The starting design is a 113-residue nanobody that lays its CDR2 and CDR3 loops, along with part of its framework, across the strands of its target, hydroxyacyl-thioester dehydratase type 2 (mitochondrial-like isoform X1) from Scleractinia.

Target sequence: MASRTCAALSCPVWSTSPSITPLHMLFLRAWDLIALDGFMMAACFERILASRRSNFLLAARYFASNPSALFKVGNEVEVRRVVSMKDVQAFAHMSGDTNPIHYDDKFARKTRVGQIIVHGVILNGIISAIHGAKLPGPGCMILSQSLKYPAPLFPGEEVLTHVQVTGLRHSIMICQVTCTAVQRGKVVLSGETKLLVPQNLDE

Starting binder: QVQLQESGGGLVQPGGSLRLSCAASGTNFGDTTNGWYRQAPGKERELVASINPQGKPVYAESVEGRFTISRDNVKNTLYLQMNSLKPEDTAMYYCRDLRYFSWGQGTQVTVSS

Predicted complex (target, then binder):
């Protein structure tokens, strides 16, 4: 049995779902690139096309295998929004997370915090939305995250979410993420996301 | 209320060095990511360098190897050491605490012969 992909092409090590489109280049996508030897070059498409079209297709292949070249360290997005009690209730219903600290005023008053708090993962949902809509944009996938929740967020507060690219390598983007409760000046989420950048391939 | 005061800019010849400082009051820099940004005339403001609460720095590619960000949590001061300055580094430089939206007045860096 032959291996399909290969070391020869330095393909992204992730499984790559190729939907995508940020600022694209001439590259074609690449997962299965098997250029090795012939067999799979048909799957990657006509190397022959690749002769002159080779330079186009190699450029397209290069950007498909390195889609993070469309971004720079320091690219960033900020979004403000209010997280309402309705948002908290909707998340509780959707997720099944009915921890009474998010829901029951009497219960919450007895806790260390003393009032209802927003589910921390709602903040991560805001981060996910920024990744999927803006940076790096549609078709990205979050591969891993490391998040801390240093202070609670209260329903009705305005949250500033800041996402900054701190690392780029081939199809991988690393971002620093921070959510701040604006009126209190408190960091309510801080951490790092690692993402697979969407590929911008012609069909 | 948070106040950030940038200083240390000036006119310098290509190849020269400057050290920018940002003193903060009303906030603790070590609690979040802080950064230096710059804006040249006619361009958008861009990140130059940032440093997270654990002290890990990140640099824009255009300045990596030439600039060094650091933070003194005792003095609550953020620094940018700029070496091997180029005309392309000419800009107004701002410090920022990522918890806040506002920008200070900045400090001008001009690199020209």
């Amino acid at each position: 049995m032959a291996s399909r992909t290969c070391a020869a092409l330095s393909c992204p090590v992730w499984s790559t779902s190729p939907s995508i489109t940020p600022l694209h280049m001439l590259f074609l996508r690449a997962w299965d690139l098997i250029a090795l030897d012939g067999f799979m070059m048909a799957a990657c498409f006509e190397r022959i096309l690749a002769s002159r079209r080779s330079n186009f297709l190699l450029a397209a292949r290069y950007f498909a295998s390195n889609p993070s070249a469309l971004f720079k360290v320091g690219n960033e997005v900020e979004v403000r929004r209010v997280v309402s009690m309705k948002d908290v209730q909707a998340f509780a219903h959707m997720s099944g997370d009915t921890n009474p600290i998010h829901y029951d005023d009497k219960f919450a008053r007895k806790t260390r915090v003393g009032q209802i708090i927003v589910h921390g993962v709602i903040l991560n949902g805001i981060i996910s939305a920024i990744h999927g809509a803006k940076l790096p944009g549609p078709g990205c996938m979050i591969l891993s995250q490391s998040l801390k929740y240093p202070a609670p967020l209260f329903p009705g507060e305005e949250v500033l979410t800041h996402v900054q690219v701190t690392g780029l390598r081939h199809s991988i983007m690393i971002c620093q993420v921070t959510c701040t409760a604006v009126q209190r000046g408190k960091v309510v989420l801080s951490g790092e996301t690692k993402l697979l950048v969407p590929q911008n391939l012609d069909e | 209320q948070v106040q950030l005061q940038e200083s240390g800019g000036g006119l310098v010849q290509p190849g020269g060095s400057l050290r920018l400082s940002c003193a903060a009051s009303g906030t603790n820099f070590g609690d979040t990511t802080n950064g230096w940004y710059r804006q040249a005339p006619g361009k958008e403001r861009e990140l130059v360098a940032s440093i997270n609460p654990q002290g890990k720095p990140v640099y824009a590619e255009s300045v990596e190897g030439r600039f060094t960000i650091s933070r003194d949590n005792v003095k609550n001061t953020l620094y940018l050491q700029m070496n091997s300055l180029k005309p392309e580094d000419t800009a107004m430089y701002y410090c920022r605490d990522l918890r806040y939206f506002s920008w200070g007045q900045g400090t001008q860096v001009t690199v020209s012969s």

Numbering is sequential along each chain, without an antibody scheme. Binder Tyr37 and Ser50 hydrogen-bond to target Glu76 and Gln164 respectively, while binder Arg96 forms a salt bridge with target Glu78. All structures and binding changes here are computed predictions, not measurements.

## T32W and Y100N

Binder Thr32 grazes target Thr178 and Val187, and binder Tyr100 brushes target Gly185. What do T32W and Y100N do to binding?

They impair predicted binding. No reliable pose emerges, so contacts cannot explain the loss.

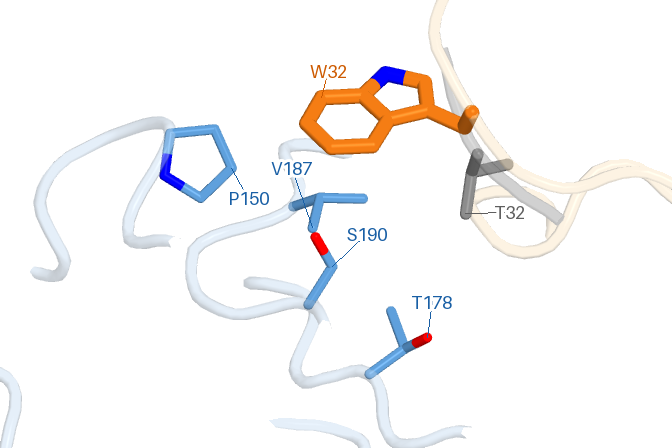
T32W, with the old side chain gray and the new one orange, beside target Thr178 and Val187 in blue. The close-ups each come from a single predicted structure, whose polar contacts are dashed; the discussion ignores those that don't recur across predictions.

## T32S and R96S

Which way does binding move when T32S trims that lightly engaged threonine and R96S replaces the binder's partner for target Glu78?

Downward, in the prediction. The pose is uncertain, though losing the charge pair is a plausible cause.

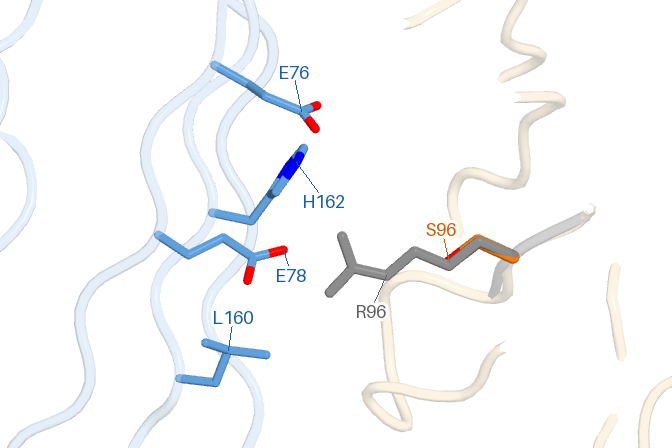
R96S, overlaid on the earlier pose, near target Glu76 and Glu78.

## R96F, Y100F and F101L

Binder Phe101 rests against target Arg80, Leu160 and Val182. Is a mutant combining F101L with R96F and Y100F worse than the baseline, our best design so far?

Yes, it is predicted to be worse, with no dependable placement. Arginine's charge is again missing, but no mutation is isolated.

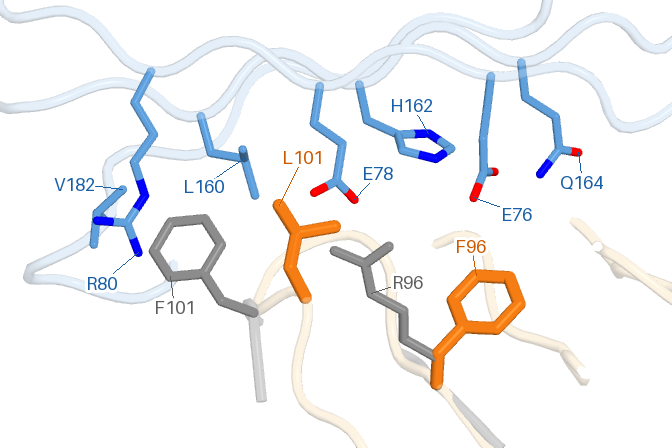
F101L and R96F, overlaid on the earlier pose, near target Glu78, Arg80 and Leu160.

## L98N and Y100R

Binder Leu98 leans on target His162, while binder Tyr100 skims target Gly185. How would you rate L98N with Y100R?

Harmful, the model suggests, though an unsettled pose leaves the reason open. The starting design remains the baseline.

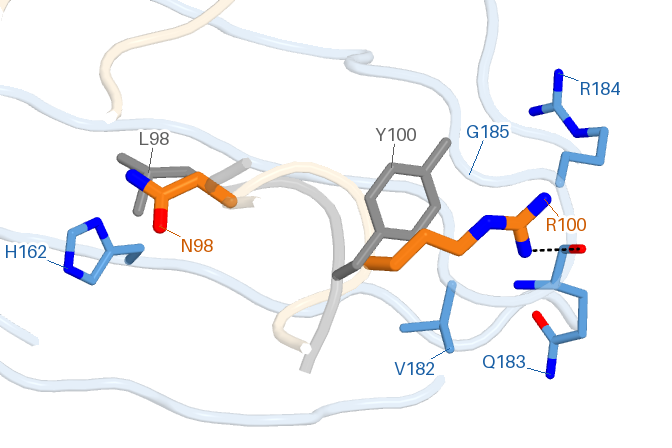
Y100R and L98N with target His162 and Gly185.

## P53D

Binder Pro53, in CDR2, has no lasting contact with the target. What does P53D do?

It greatly enhances predicted binding and enters the baseline. Asp53 hydrogen-bonds to target Ser190, so the gain probably comes from supplying an acceptor that proline's side chain lacks.

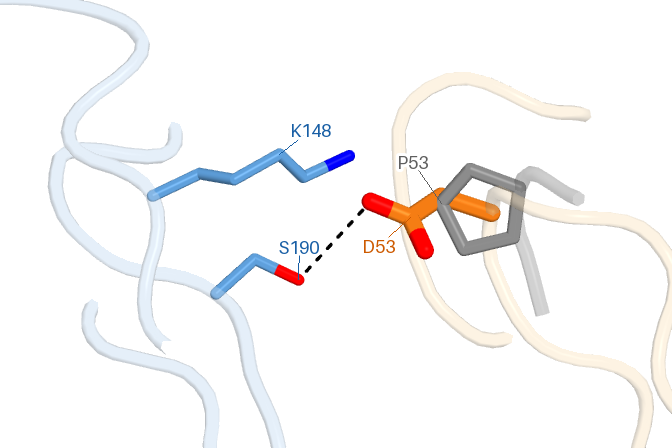
P53D with target Lys148 and Ser190.

## T32Y, V58T and L98N

Binder Val58 sits against target Thr166, and binder Leu98 now meets target His162 and Thr178. Where does binding go with V58T, L98N and, in CDR1, T32Y?

Predicted binding falls steeply. Without a trustworthy pose, contacts cannot apportion the blame.

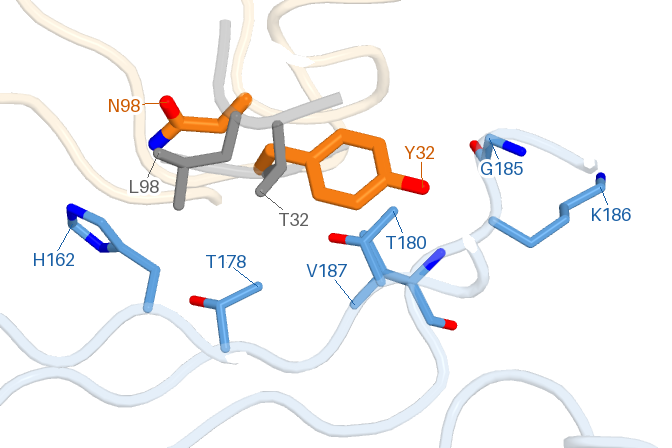
L98N and T32Y, overlaid on the earlier pose, near target His162, Thr178 and Val187.

## S50P, V58I and R96Q

Binder Ser50 bonds to target Gln164, Val58 touches target Thr166, and Arg96 now pairs with target Glu76 and Glu78. Is the S50P, V58I and R96Q mutant worse?

Yes, far worse in the model, and its pose is unresolved. Proline lacks serine's hydroxyl and glutamine lacks arginine's charge; either could matter.

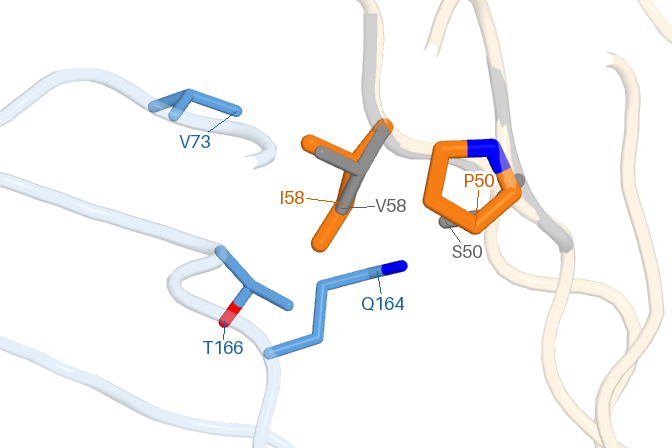
V58I and S50P, overlaid on the earlier pose, near target Gln164 and Thr166.

## T33L, D53N and V58Q

Binder Thr33 just reaches target Gln176 and Thr178, Asp53 bonds to target Ser190, and Val58 meets target Thr166. How do T33L, D53N and V58Q rate?

Very harmful, by prediction. No firm pose results, but neutralizing the helpful aspartate may contribute.

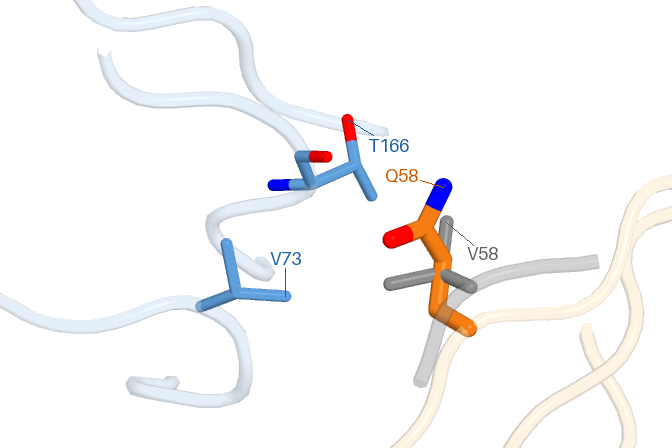
V58Q with target Val73 and Thr166.

## T32Y

Binder Thr32 still only brushes target Thr178 and Val187. What does T32Y do alone?

It severely impairs modelled binding and leaves the pose in doubt. Perhaps a ring cannot fit here, and this mutation could account for the earlier triple mutant containing it.

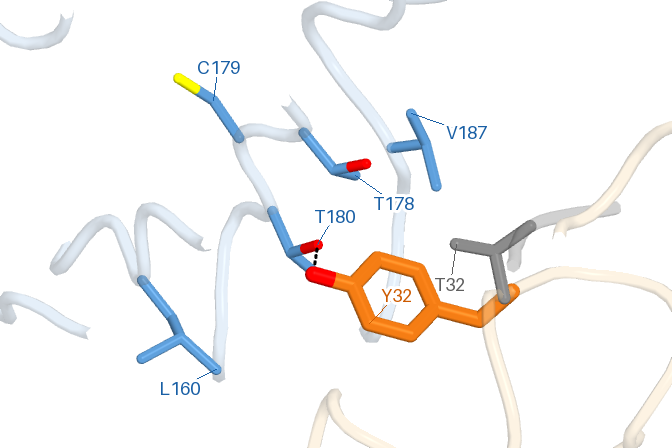
T32Y with target Thr178, Thr180 and Val187.

## V58T and Y100R

Binder Val58 touches target Thr166, while binder Tyr100 now has no consistent partner. Which way do V58T and Y100R move binding?

Upward, the model predicts, and both are kept. Thr58 preserves the packing and Arg100 finds no stable contact. Binder Tyr37 gains a hydrogen bond to target Gln164, which may outweigh binder Arg99 leaving target Thr180.

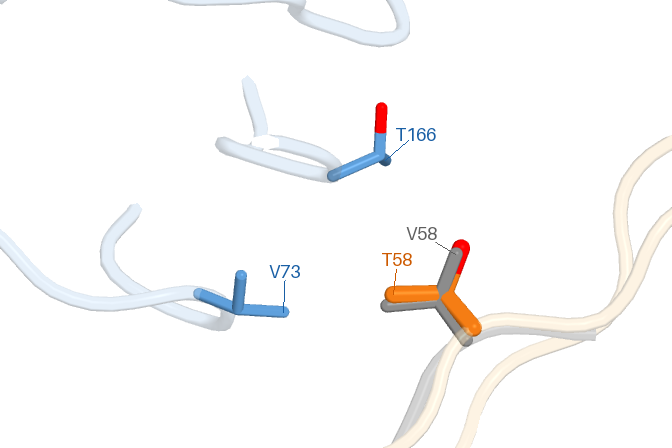
V58T with target Val73 and Thr166.

## T33N, L98N and R99A

Binder Thr33 grazes target Gln176 and Thr178, Leu98 lies against target His162 and Thr178, and Arg99 covers target Gly185 and Val187. Is the T33N, L98N and R99A mutant worse?

No, it is predicted to be better and becomes the baseline. Asn33 hydrogen-bonds to target Gln164, Asn98 stays against target His162, and Ala99 makes a backbone hydrogen bond to target Thr180. Binder Thr32 and Arg100 gain hydrogen bonds to target Thr178 and the Gly185 backbone, respectively.

Some packing is lost, but together these side chains seem to suit the polar strands. L98N also appeared in losing mutants, so a combination's result need not hold for each member.

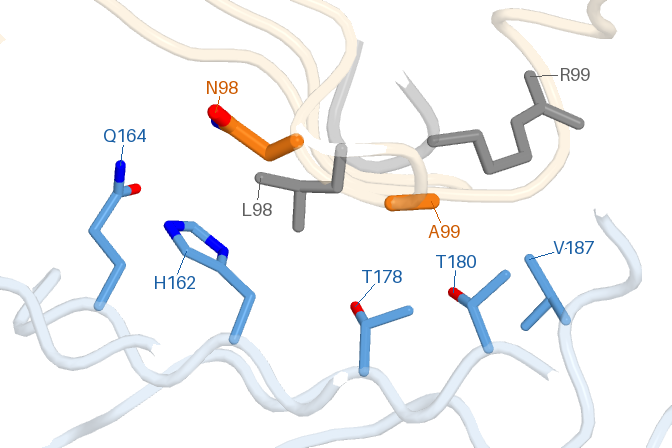
R99A and L98N, with the old binder overlaid on the new pose, near target His162 and Thr180.

## D53E and A99T

Binder Asp53 now forms a salt bridge with target Lys148 besides bonding to Ser190, and binder Ala99 holds target Thr180. How would you rate D53E with A99T?

Harmful to predicted binding. Glu53 bonds to target Gln176 and Ser190 but gives up the salt bridge. Thr99 trades its backbone bond for packing against target Gly185, which loses its bond to binder Arg100. The larger side chains may upset the spacing these interactions need.

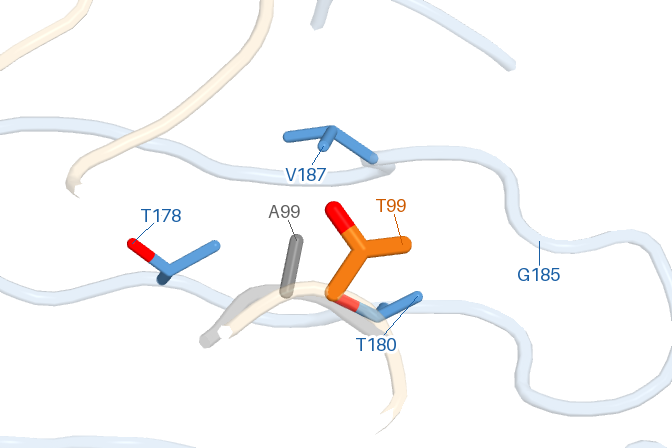
A99T with target Thr180 and Gly185.

## S50G and F101W

Binder Ser50 bonds to target Gln164, and Phe101 lies over target Glu78, Leu160 and His162. What do S50G and F101W do?

They leave predicted binding about the same, and neither is kept. Gly50 loses contact, while Trp101 covers target Glu76, Glu78 and His162. The larger ring may offset the losses, which include binder Tyr37 releasing target Glu76 and binder Arg96 releasing target Glu78.

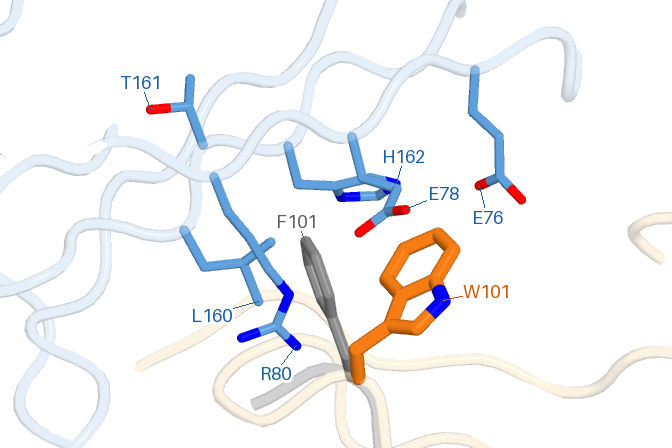
F101W with target Glu76, Glu78 and His162.

## S50N and T58P

Binder Ser50 and Thr58 meet target Gln164 and Thr166, respectively. Which way do S50N and T58P send binding?

Sharply downward, in the model. Both positions keep their partners, but binder Asn33 and Asp53 lose their hydrogen bonds to target Gln164 and Ser190. A longer amide or a rigid proline may disturb the surrounding fit.

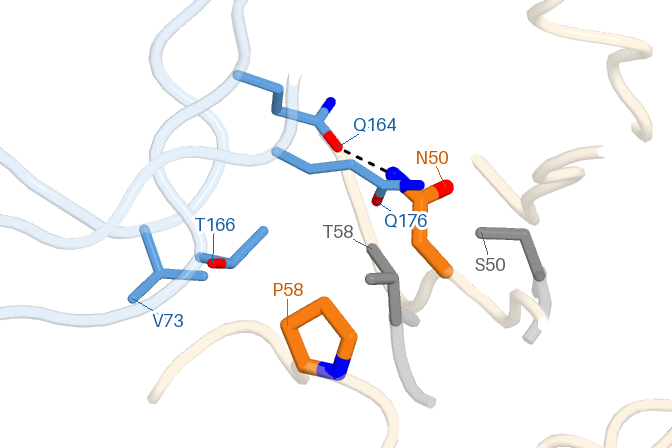
T58P and S50N with target Gln164 and Thr166.

## N33Y

Binder Asn33 bonds to target Gln164 and rests against Gln176. Is the N33Y mutant worse than the baseline?

Yes, it is predicted to be worse. Tyr33 hydrogen-bonds to target His162 and packs broadly, but the Gln164 bond disappears, as does binder Asp53's bond to target Ser190. The new contacts apparently cannot replace those lost.

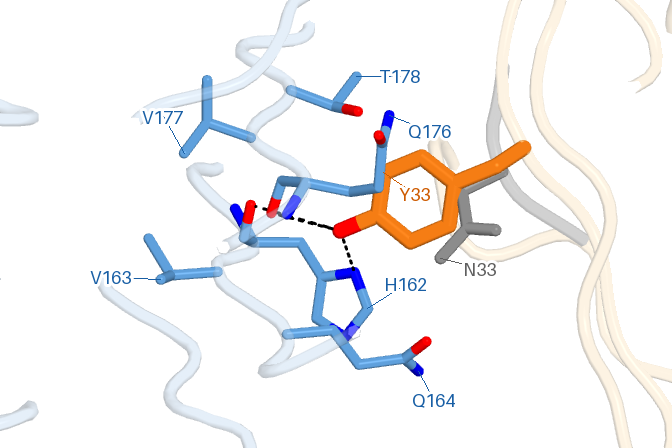
N33Y with target His162, Gln164 and Gln176.

## D31S and F101H

Binder Asp31 touches target Val187, and Phe101 still covers target Glu78, Leu160 and His162. How do D31S and F101H rate?

Neutral, by prediction, so the baseline stands. His101 hydrogen-bonds to target Glu78, perhaps compensating for Ser31's fainter contact and the hydrogen bonds lost by binder Thr32 and Asn33.

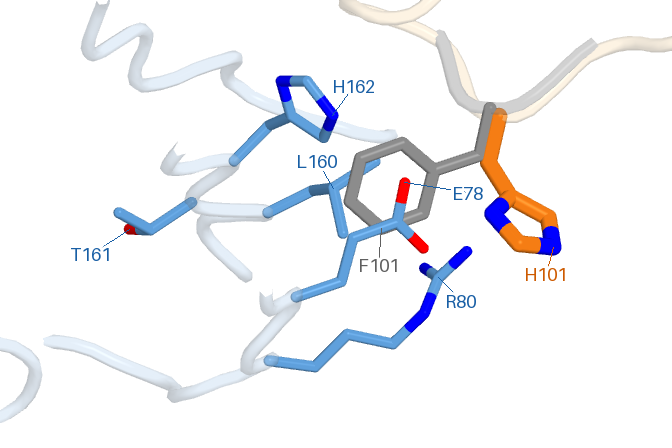
F101H with target Glu78, Leu160 and His162.

## Q54D and F101L

Binder Gln54 has no regular partner, unlike Phe101 on its patch around target Leu160. What do Q54D and F101L do?

They enhance predicted binding, and both are carried forward. Asp54 forms a salt bridge with target Lys148, while Leu101 still packs against target Glu78 and Leu160. The added charge pairing is a plausible reason, though neither mutation is tested alone.

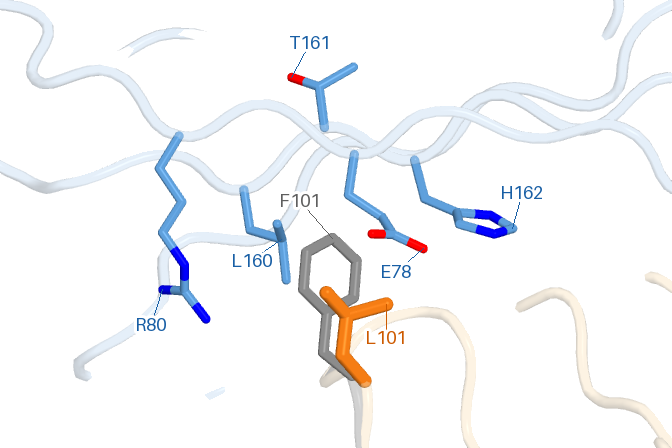
F101L with target Glu78, Leu160 and His162.

## N33H

Binder Asn33 still engages target Gln164 and Gln176. In which direction does N33H move binding?

Neither: predicted binding is about level, and asparagine stays. His33 keeps the Gln164 hydrogen bond and adds packing, possibly balancing the lost links from binder Tyr37 and Arg96 to target Glu76 and Glu78.

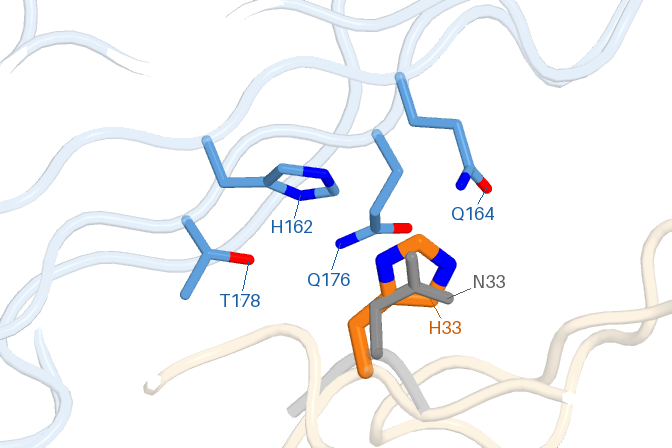
N33H with target Gln164 and Gln176.

## What this target wants

The best design carries T33N, P53D, Q54D, V58T, L98N, R99A, Y100R and F101L. It is predicted to bind far better than the start, with a confidently modelled interface.

Final binder: QVQLQESGGGLVQPGGSLRLSCAASGTNFGDTNNGWYRQAPGKERELVASINDDGKPTYAESVEGRFTISRDNVKNTLYLQMNSLKPEDTAMYYCRDNARLSWGQGTQVTVSS

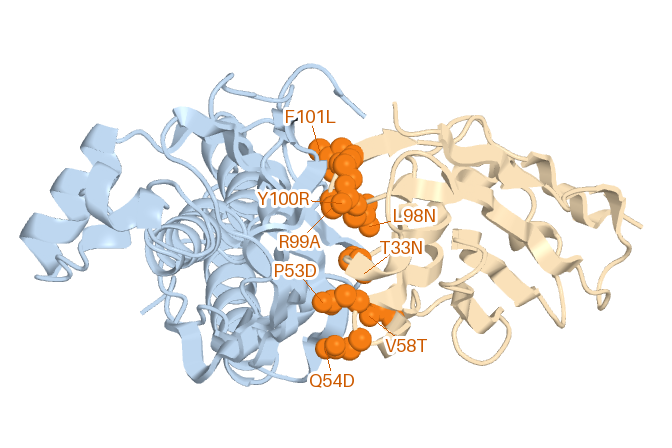
The final complex, with the target pale blue, the binder pale orange and the mutated side chains as orange spheres.

The predictions favor a binder that matches the charges on the target's strands. Aspartates at binder positions 53 and 54 face target Lys148, with Asp53 also bonding to target Ser190 and giving the clearest single gain. Binder Arg96 pairs with target Glu76 and Glu78, and binder Lys56 with target Glu192.

Between these charges, the predictions favor hydrogen bonding: binder Asn33, Tyr37 and Ser50 surround target Gln164, while binder Thr32 and Asn52 reach target Thr178 and Gln176. A small residue at binder position 99 appears to suit the backbone bond to target Thr180, and leucine suffices at 101 for packing against target Leu160.

They disfavor tyrosine at binder positions 32 and 33. On the less direct evidence of combined mutations, they also argue against replacing Arg96 or Asp53, or putting proline at 50 or 58.